Q: The target is a putative glycosyl hydrolase from Bacillota, possibly just one domain of it: MVTNRDCPPNTKAYVIKAGDTLYELAQQFDTTVPAIIGANPNLDPDNLQVDQKICIPLQERYPSCPEGNYYKIKTGDTLYEIAQRYNISVADLKEANQRVDPQNLKVGEIICIPLATPPVECPEDSITYEVKRGDTFYSIAREYEITVDQLREANPNINPNALLIGQILCIPQD

The starting design is a 76-residue minibinder: SRLLEEMARFLEERGERAMASVLRMIYREAERGEFDEREFRDFVRVMAERLEDEEDMEKFPEYARRMYRLLRELSQ

Co-folded model of the target and the binder:
Amino acid sequence: MVTNRDCPPNTKAYVIKAGDTLYELAQQFDTTVPAIIGANPNLDPDNLQVDQKICIPLQERYPSCPEGNYYKIKTGDTLYEIAQRYNISVADLKEANQRVDPQNLKVGEIICIPLATPPVECPEDSITYEVKRGDTFYSIAREYEITVDQLREANPNINPNALLIGQILCIPQD
Amino acid sequence: SRLLEEMARFLEERGERAMASVLRMIYREAERGEFDEREFRDFVRVMAERLEDEEDMEKFPEYARRMYRLLRELSQ
Repeated sequence: MVTNRDCPPNTKAYVIKAGDTLYELAQQFDTTVPAIIGANPNLDPDNLQVDQKICIPLQERYPSCPEGNYYKIKTGDTLYEIAQRYNISVADLKEANQRVDPQNLKVGEIICIPLATPPVECPEDSITYEVKRGDTFYSIAREYEITVDQLREANPNINPNALLIGQILCIPQD
Repeated sequence: SRLLEEMARFLEERGERAMASVLRMIYREAERGEFDEREFRDFVRVMAERLEDEEDMEKFPEYARRMYRLLRELSQ
């Protein structure tokens, strides 16, 4: 019987959210649907429940990445440029990727993009919104009936083209 | 495919309905030219770990080899 407190070694606990599928989770965590099913013997893939805890297998070449924001190294990348793109500190990026040699990045290597530290604090009269898989600035702005420019202005330190799952956005009320 | 149906039934008869559904998904991906060999490798590994009957353990590797060849051909 798998304990509900901790997942086995080489797996990471994940809490099912509305709209999740194993296929999308496998892509997000760069694993496979069979591997997820294998790590969760009683899982019914056709009946995932919101708030259900599952164990997602970590591949040996993938770093621990709590929100699953992985990045595949391309030719010419540096950690400093990547940190700037996602508006996070180089120190946080290095800490999340301690096995990576910053001076010898290999094309195709997988790194984790951590959320910013400290977390963003929104003004008192703003709505806090947590970025979900598939969100864009456009889709979020549309949901809250504001313009993309209003959303950008409220979140000047977030790159709209480099959203991270779990990232906190401030939604202005006007 | 007759092989897909046979293999899926083999899994279903052993209480592996979820893995039979996975096999069908992998087959559809191969038909679209999107065969992920890592995904099939994991499928085979998980099933090999779950099968306990000696007769099934002897049969499954042949199913896996035949299915791999079929998936490769479909994805070409």

How does it sit?

A: All structures and outcomes here are computed predictions, so real binding may differ. The binder's second helix lays Ala18, Met19, Val22 and Met25 against target Pro45, Ile37, Pro34 and Val33, respectively. Its third helix, from Arg38 to Arg50, follows the target from Asp30 to Gly38. This is our initial working design.

Q: Binder Glu29 grazes target Tyr23, Glu39 lies against target Thr32 and Pro34, and Asp42 hydrogen-bonds to that threonine. Is complex formation favoured by changing glutamate 29 to lysine, glutamate 39 to aspartate and aspartate 42 to glutamate?

A: Disfavoured, in the prediction, and no reliable pose emerges. The lengths of the two acidic side chains may matter around target Thr32, but no change is isolated.

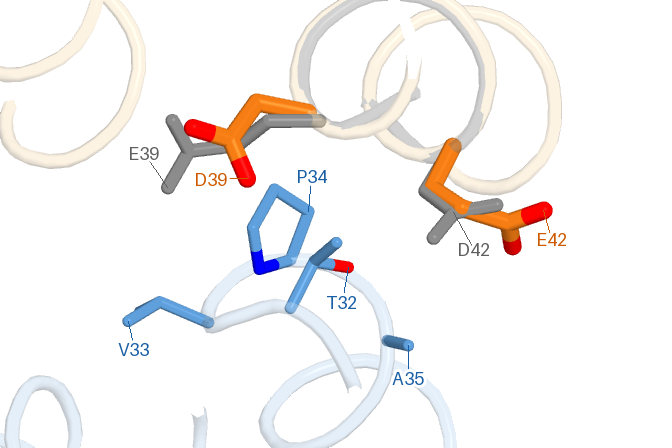
Aspartate 42 to glutamate and glutamate 39 to aspartate, old side chains gray and new orange, with target Thr32 and Pro34 in blue. Only one of the repeated predictions is pictured each time, with dashes for its possible hydrogen bonds; the discussion ignores those that don't recur across predictions.

Q: Is binding enhanced by alanine 18 to tyrosine, glutamate 29 to leucine and aspartate 42 to glutamate? The originals meet target Pro45, Tyr23 (faintly) and Thr32.

A: No, predicted binding is greatly diminished, with no dependable placement. Both mutants so far lengthen binder Asp42, which casts suspicion on that change without proving anything.

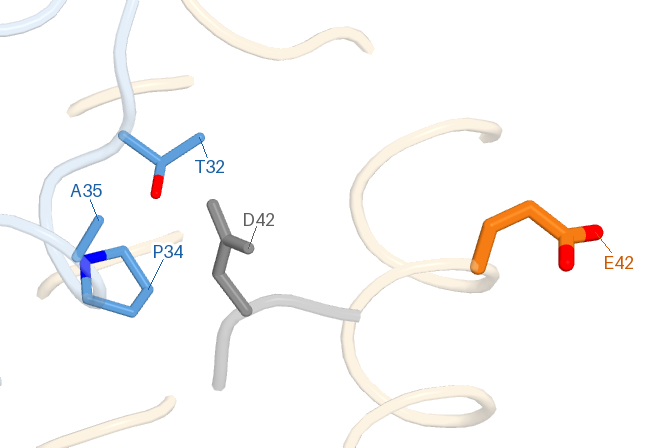
Aspartate 42 to glutamate, near target Thr32, Pro34 and Ala35.

Q: Binder Arg38 forms a salt bridge with target Asp30, Val46 touches target Gly38, and Arg50 hydrogen-bonds to target Ile37's backbone. Rate arginine 38 to tyrosine, valine 46 to tyrosine and arginine 50 to leucine for affinity.

A: Null, most likely, as modelled, so the working design stays. The binder sits differently: Tyr38 has no steady partner, Tyr46 hydrogen-bonds to the target backbone at Gln59 and Arg61, and Leu50 meets target Leu58. These contacts may offset those lost.

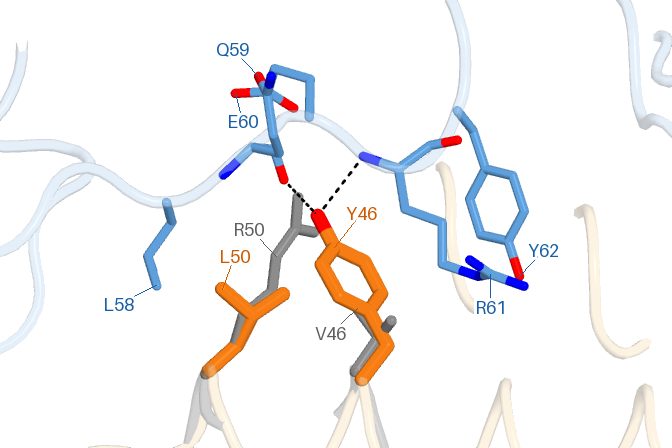
Valine 46 to tyrosine and arginine 50 to leucine, near target Leu58, Gln59 and Arg61.

Q: Methionine 19 to isoleucine, methionine 25 to isoleucine and glutamate 39 to leucine: good idea or bad? The originals cover target Ile37, Val33, Thr32 and Pro34.

A: Bad idea; predicted binding drops sharply and the pose becomes uncertain. Branched side chains may fit this patch less readily than flexible ones.

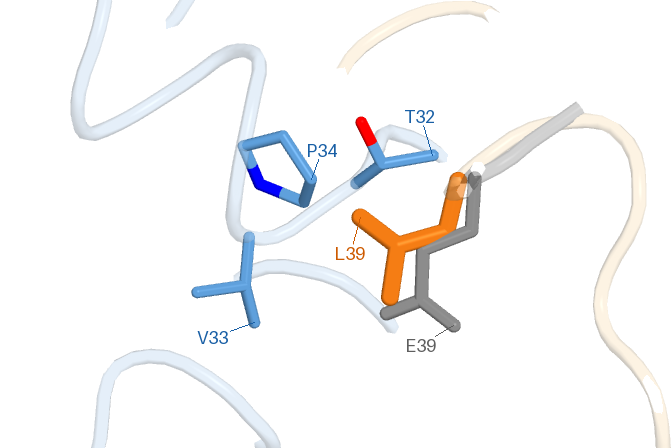
Glutamate 39 to leucine, near target Thr32, Val33 and Pro34.

Q: Is arginine 38 to histidine alone likely to be harmful? Besides pairing with target Asp30, the arginine hydrogen-bonds to target Thr31's backbone.

A: Yes, it is predicted to be harmful, leaving no trustworthy pose. Histidine, shorter and mostly uncharged, probably cannot replace that salt bridge.

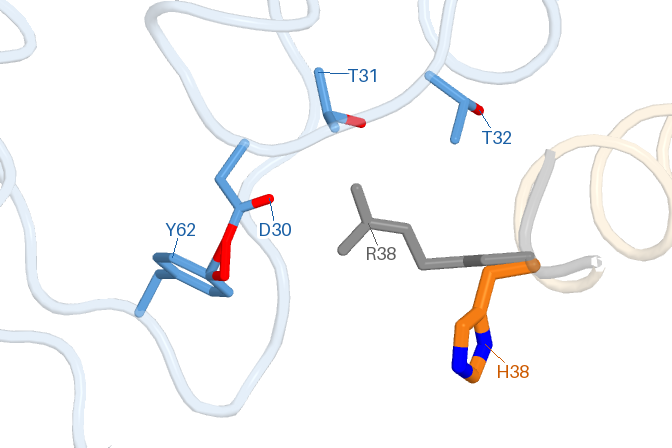
Arginine 38 to histidine, near target Asp30, Thr31 and Thr32.

Q: Would valine 22 to methionine, arginine 38 to lysine and glutamate 39 to tyrosine improve the working design? Those positions rest on target Pro34, Asp30 and Thr32.

A: No, a large computed setback, without a settled pose. Lysine keeps the charge but has fewer hydrogen-bonding options, and the larger residues might crowd target Pro34.

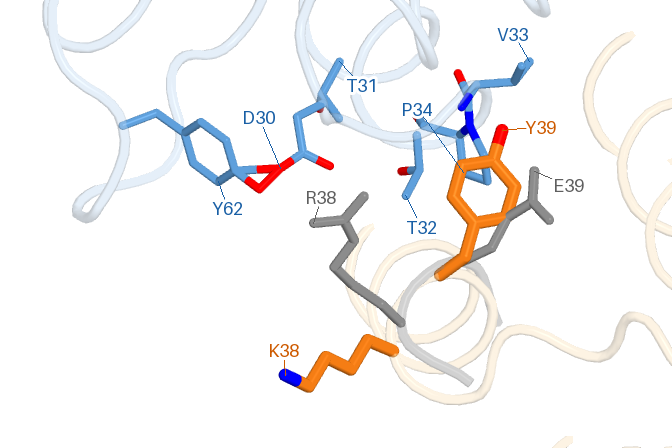
Arginine 38 to lysine and glutamate 39 to tyrosine, near target Asp30, Thr32 and Pro34.

Q: Binder Glu39 and Phe43 share target Pro34, while Arg50 holds target Ile37's backbone. Do glutamate 39 to arginine, phenylalanine 43 to asparagine and arginine 50 to glycine favour the complex?

A: It is strongly disfavoured in the model, which cannot place the binder reliably. Losing an aromatic contact and introducing helix-weakening glycine could both contribute.

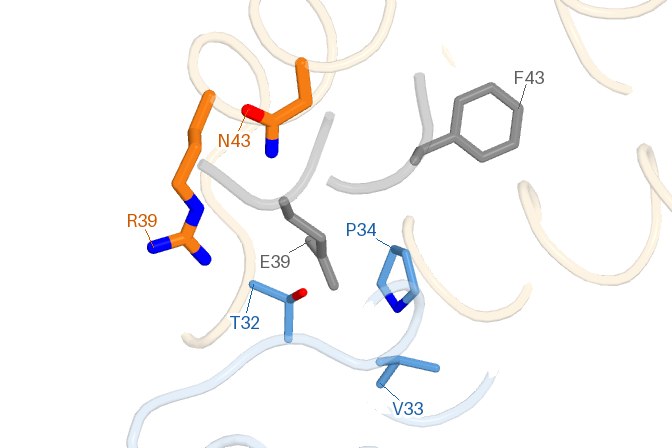
Glutamate 39 to arginine and phenylalanine 43 to asparagine, near target Thr32 and Pro34.

Q: Binder Met25 leans on target Val33. Does methionine 25 to valine enhance binding?

A: No, expected binding is diminished. The binder shifts and the valine meets target Tyr23 instead, perhaps a less suitable seating.

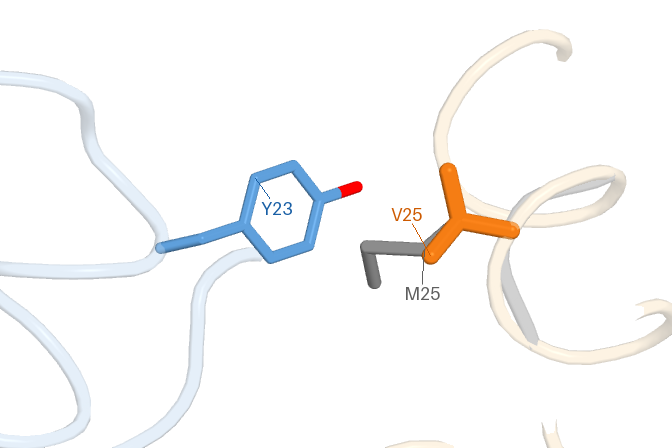
Methionine 25 to valine, near target Tyr23.

Q: Binder Arg45, on the third helix, only brushes target Ala35. How does arginine 45 to phenylalanine rate?

A: Strongly positive for predicted affinity, and this becomes the working design. The pose shifts, and the ring nestles among target Tyr62, Pro63, Tyr70 and Ile110, a largely nonpolar cluster that probably rewards burying an aromatic group. Binder Arg41 also gains a salt bridge to target Glu60 and contacts with target Tyr62.

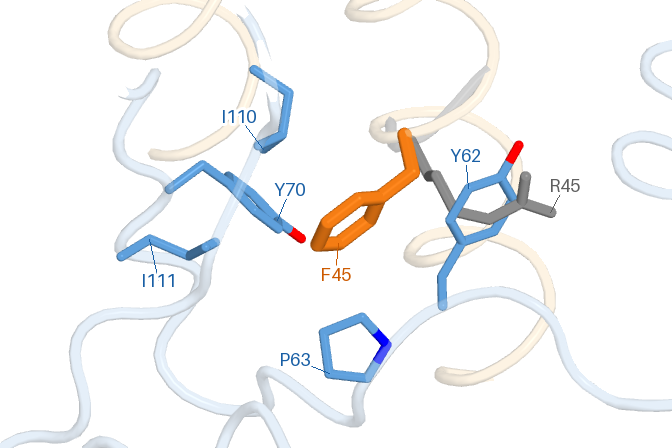
Arginine 45 to phenylalanine, near target Tyr62, Pro63, Tyr70 and Ile110.

Q: With binder Phe45 in that cluster and Arg38 paired with target Asp30, are arginine 38 to lysine and phenylalanine 45 to threonine a good idea?

A: A bad one; modelled binding falls steeply and no convincing pose remains. Threonine is probably too small for the cluster, though the lysine may share the blame.

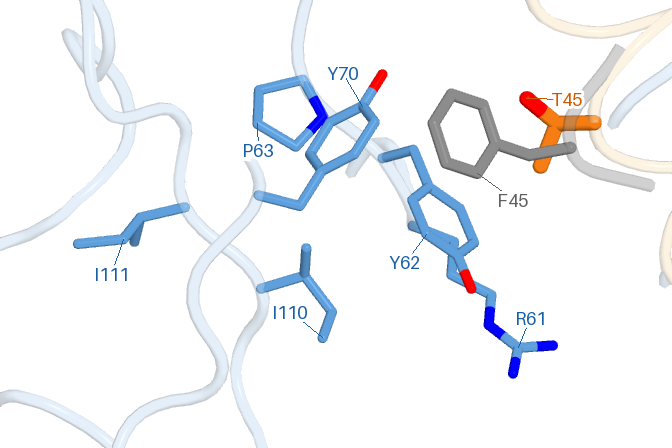
Phenylalanine 45 to threonine, near target Tyr62, Tyr70 and Ile110.

Q: Binder Ser21, on the second helix, has no lasting target contact. Is serine 21 to asparagine likely to hurt?

A: Yes, severely, by prediction. The asparagine hydrogen-bonds to target Asp46, but the binder shifts, and its Arg41, Asp42 and Val44 lose target Pro63, Ala35 and Tyr70. The new bond may draw it out of a better fit.

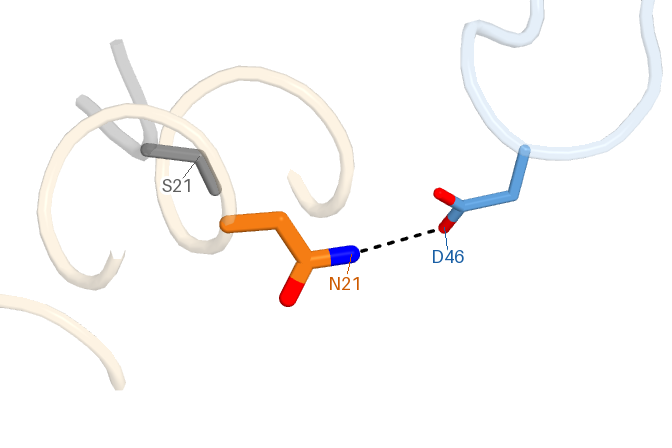
Serine 21 to asparagine, near target Asp46.

Q: Binder Glu52, in a loop, lacks a steady partner, and Pro61, in the fourth helix, skims target Tyr70. Would glutamate 52 to aspartate with proline 61 to glutamine be an improvement?

A: Yes, a predicted improvement, and both are carried forward. Gln61 lies against target Tyr70 and hydrogen-bonds to its backbone, which proline's side chain cannot do. Asp52 only grazes target Lys72, but the binder backbone at Ala48 and Leu51 now hydrogen-bonds to that lysine. Either change could help secure this target strand.

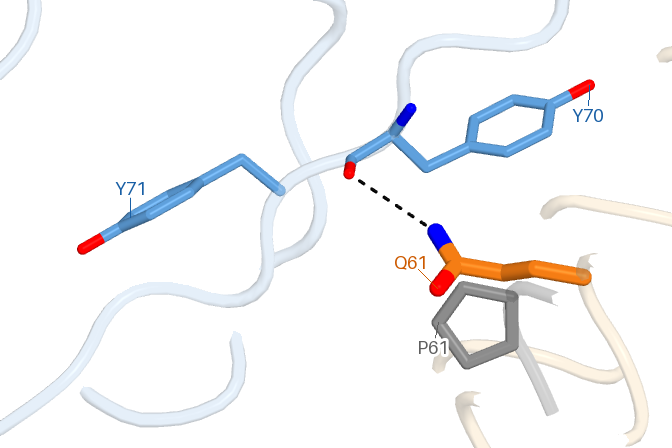
Proline 61 to glutamine, near target Tyr70 and Tyr71.

Q: Is the complex favoured by phenylalanine 43 to tyrosine, methionine 57 to leucine and arginine 66 to glutamate? The phenylalanine contacts target Pro34, the methionine brushes target Lys72 and Ile110, and the arginine brushes target Arg133.

A: Predicted formation is essentially unaffected, so none is kept. Tyr43 retains target Pro34, Leu57 rests on target Lys72, and Glu66 pairs with target Arg133. Lost contacts with target Ala35 and Tyr62 may cancel the gains.

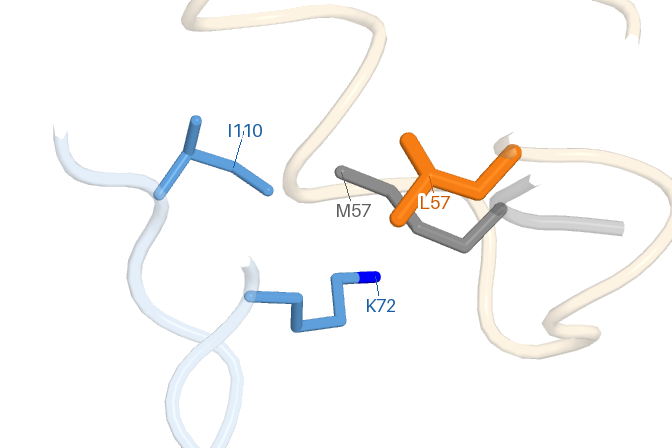
Methionine 57 to leucine, near target Lys72 and Ile110.

Q: Binder Ala8 has no steady target contact, Glu29 grazes target Tyr23, and Phe45 fills the nonpolar cluster. Do alanine 8 to leucine, glutamate 29 to glycine and phenylalanine 45 to arginine enhance binding?

A: No, computed binding is much diminished. Leu8 and Gly29 hold nothing on the target, and Arg45 scarcely reaches target Ala35 and Tyr62. Losing the ring is the likeliest cause, given its earlier effect alone.

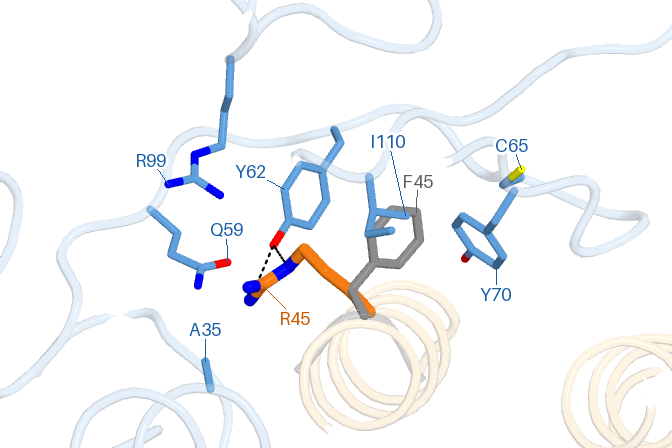
Phenylalanine 45 to arginine, near target Ala35, Tyr62 and Tyr70.

Q: Rate methionine 25 to glutamate, where the methionine touches target Val33.

A: Null, most likely, for predicted affinity, and it is not adopted. Glutamate finds no stable partner, while binder Tyr68 gains target Pro66. The methionine's contact seems dispensable in this broader interface.

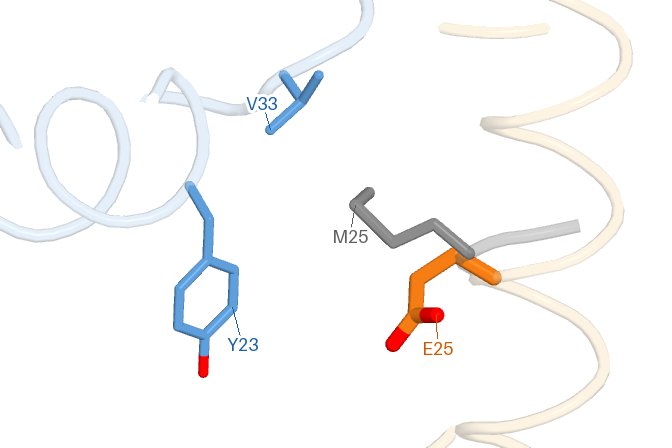
Methionine 25 to glutamate, near target Tyr23 and Val33.

Q: Binder Glu62, on the fourth helix, rests against target Arg133. Glutamate 62 to proline: good idea or bad?

A: Neither, really. Modelled binding holds steady and the working design stays. Proline loses that contact, which may matter little, and binder Tyr68 picks up target Glu67.

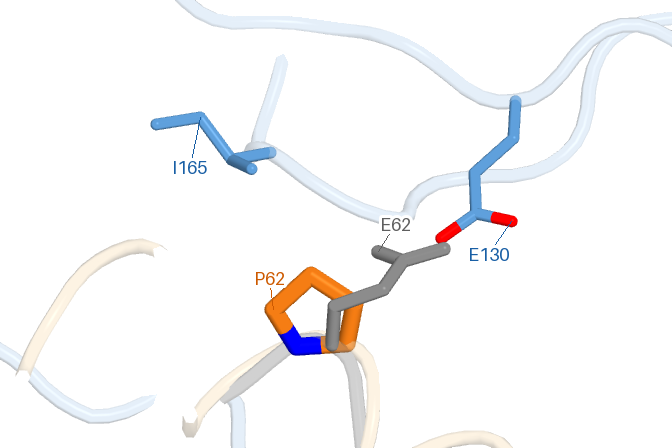
Glutamate 62 to proline, with target Glu130 and Ile165.

Q: Binder Glu39 meets target Thr32 and Pro34, while Ala48 and, faintly, Met57 meet target Lys72 and Ile110. Are glutamate 39 to methionine, alanine 48 to methionine and methionine 57 to leucine likely to be harmful?

A: No, they are predicted to be beneficial, and all are kept. Met39 preserves its position's contacts, Met48 adds target Tyr70 and Tyr71, and Leu57 settles against target Lys72. Extra nonpolar packing may outweigh binder Arg41's lost bonds to target Glu60 and Tyr62, though no single change can take the credit.

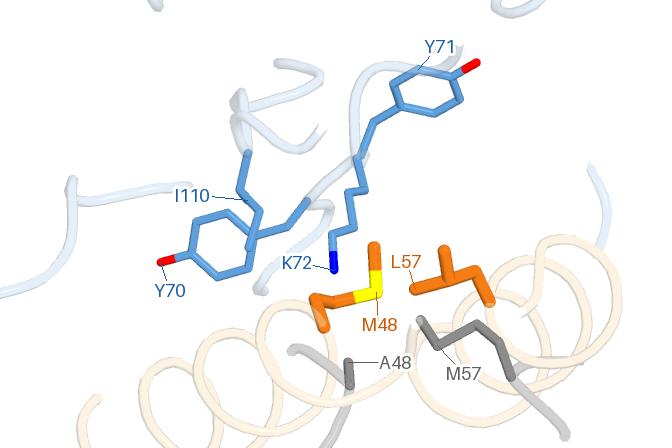
Alanine 48 to methionine and methionine 57 to leucine, near target Tyr70, Tyr71, Lys72 and Ile110.

Q: Which design comes out best overall?

A: That mutant, predicted to bind far better than the start, with a confidently modelled interface. It carries Met39, Phe45, Met48, Asp52, Leu57 and Gln61: SRLLEEMARFLEERGERAMASVLRMIYREAERGEFDERMFRDFVFVMMERLDDEEDLEKFQEYARRMYRLLRELSQ

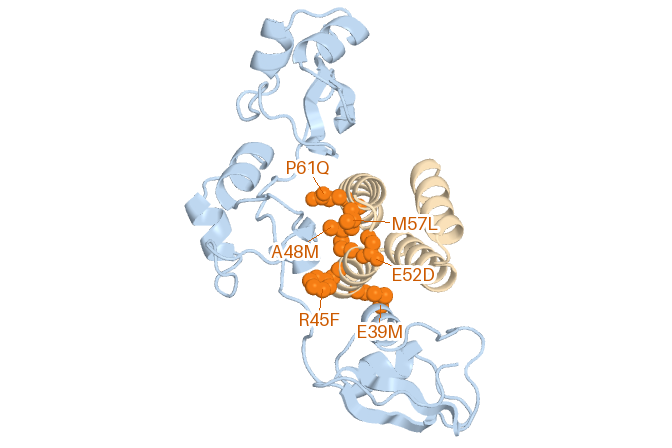
The final complex, target pale blue and binder pale orange, with side chains that differ from the start as orange spheres.

Q: What does this target want from a binder?

A: The predictions most clearly favour phenylalanine at binder position 45, among target Tyr62, Pro63, Tyr70 and Ile110. They also favour keeping Arg38 opposite target Asp30, probably the short Asp42 at target Thr32, and nonpolar side chains at binder positions 19, 22 and 43 over target Ile37 and Pro34.

Other preferences rest on grouped changes. Polar Gln61 and Asp52 end up bonding to target Tyr70, Tyr86 and Lys72. Nonpolar Met48 and Leu57 cover the target's Tyr70 to Lys72 strand, while Met39 covers target Pro34.

The predictions argue against histidine at binder position 38, small polar or charged residues at 45, and changes that displace the second helix's contacts or add new ones at the pose's expense, as valine at 25 and asparagine at 21 appear to do.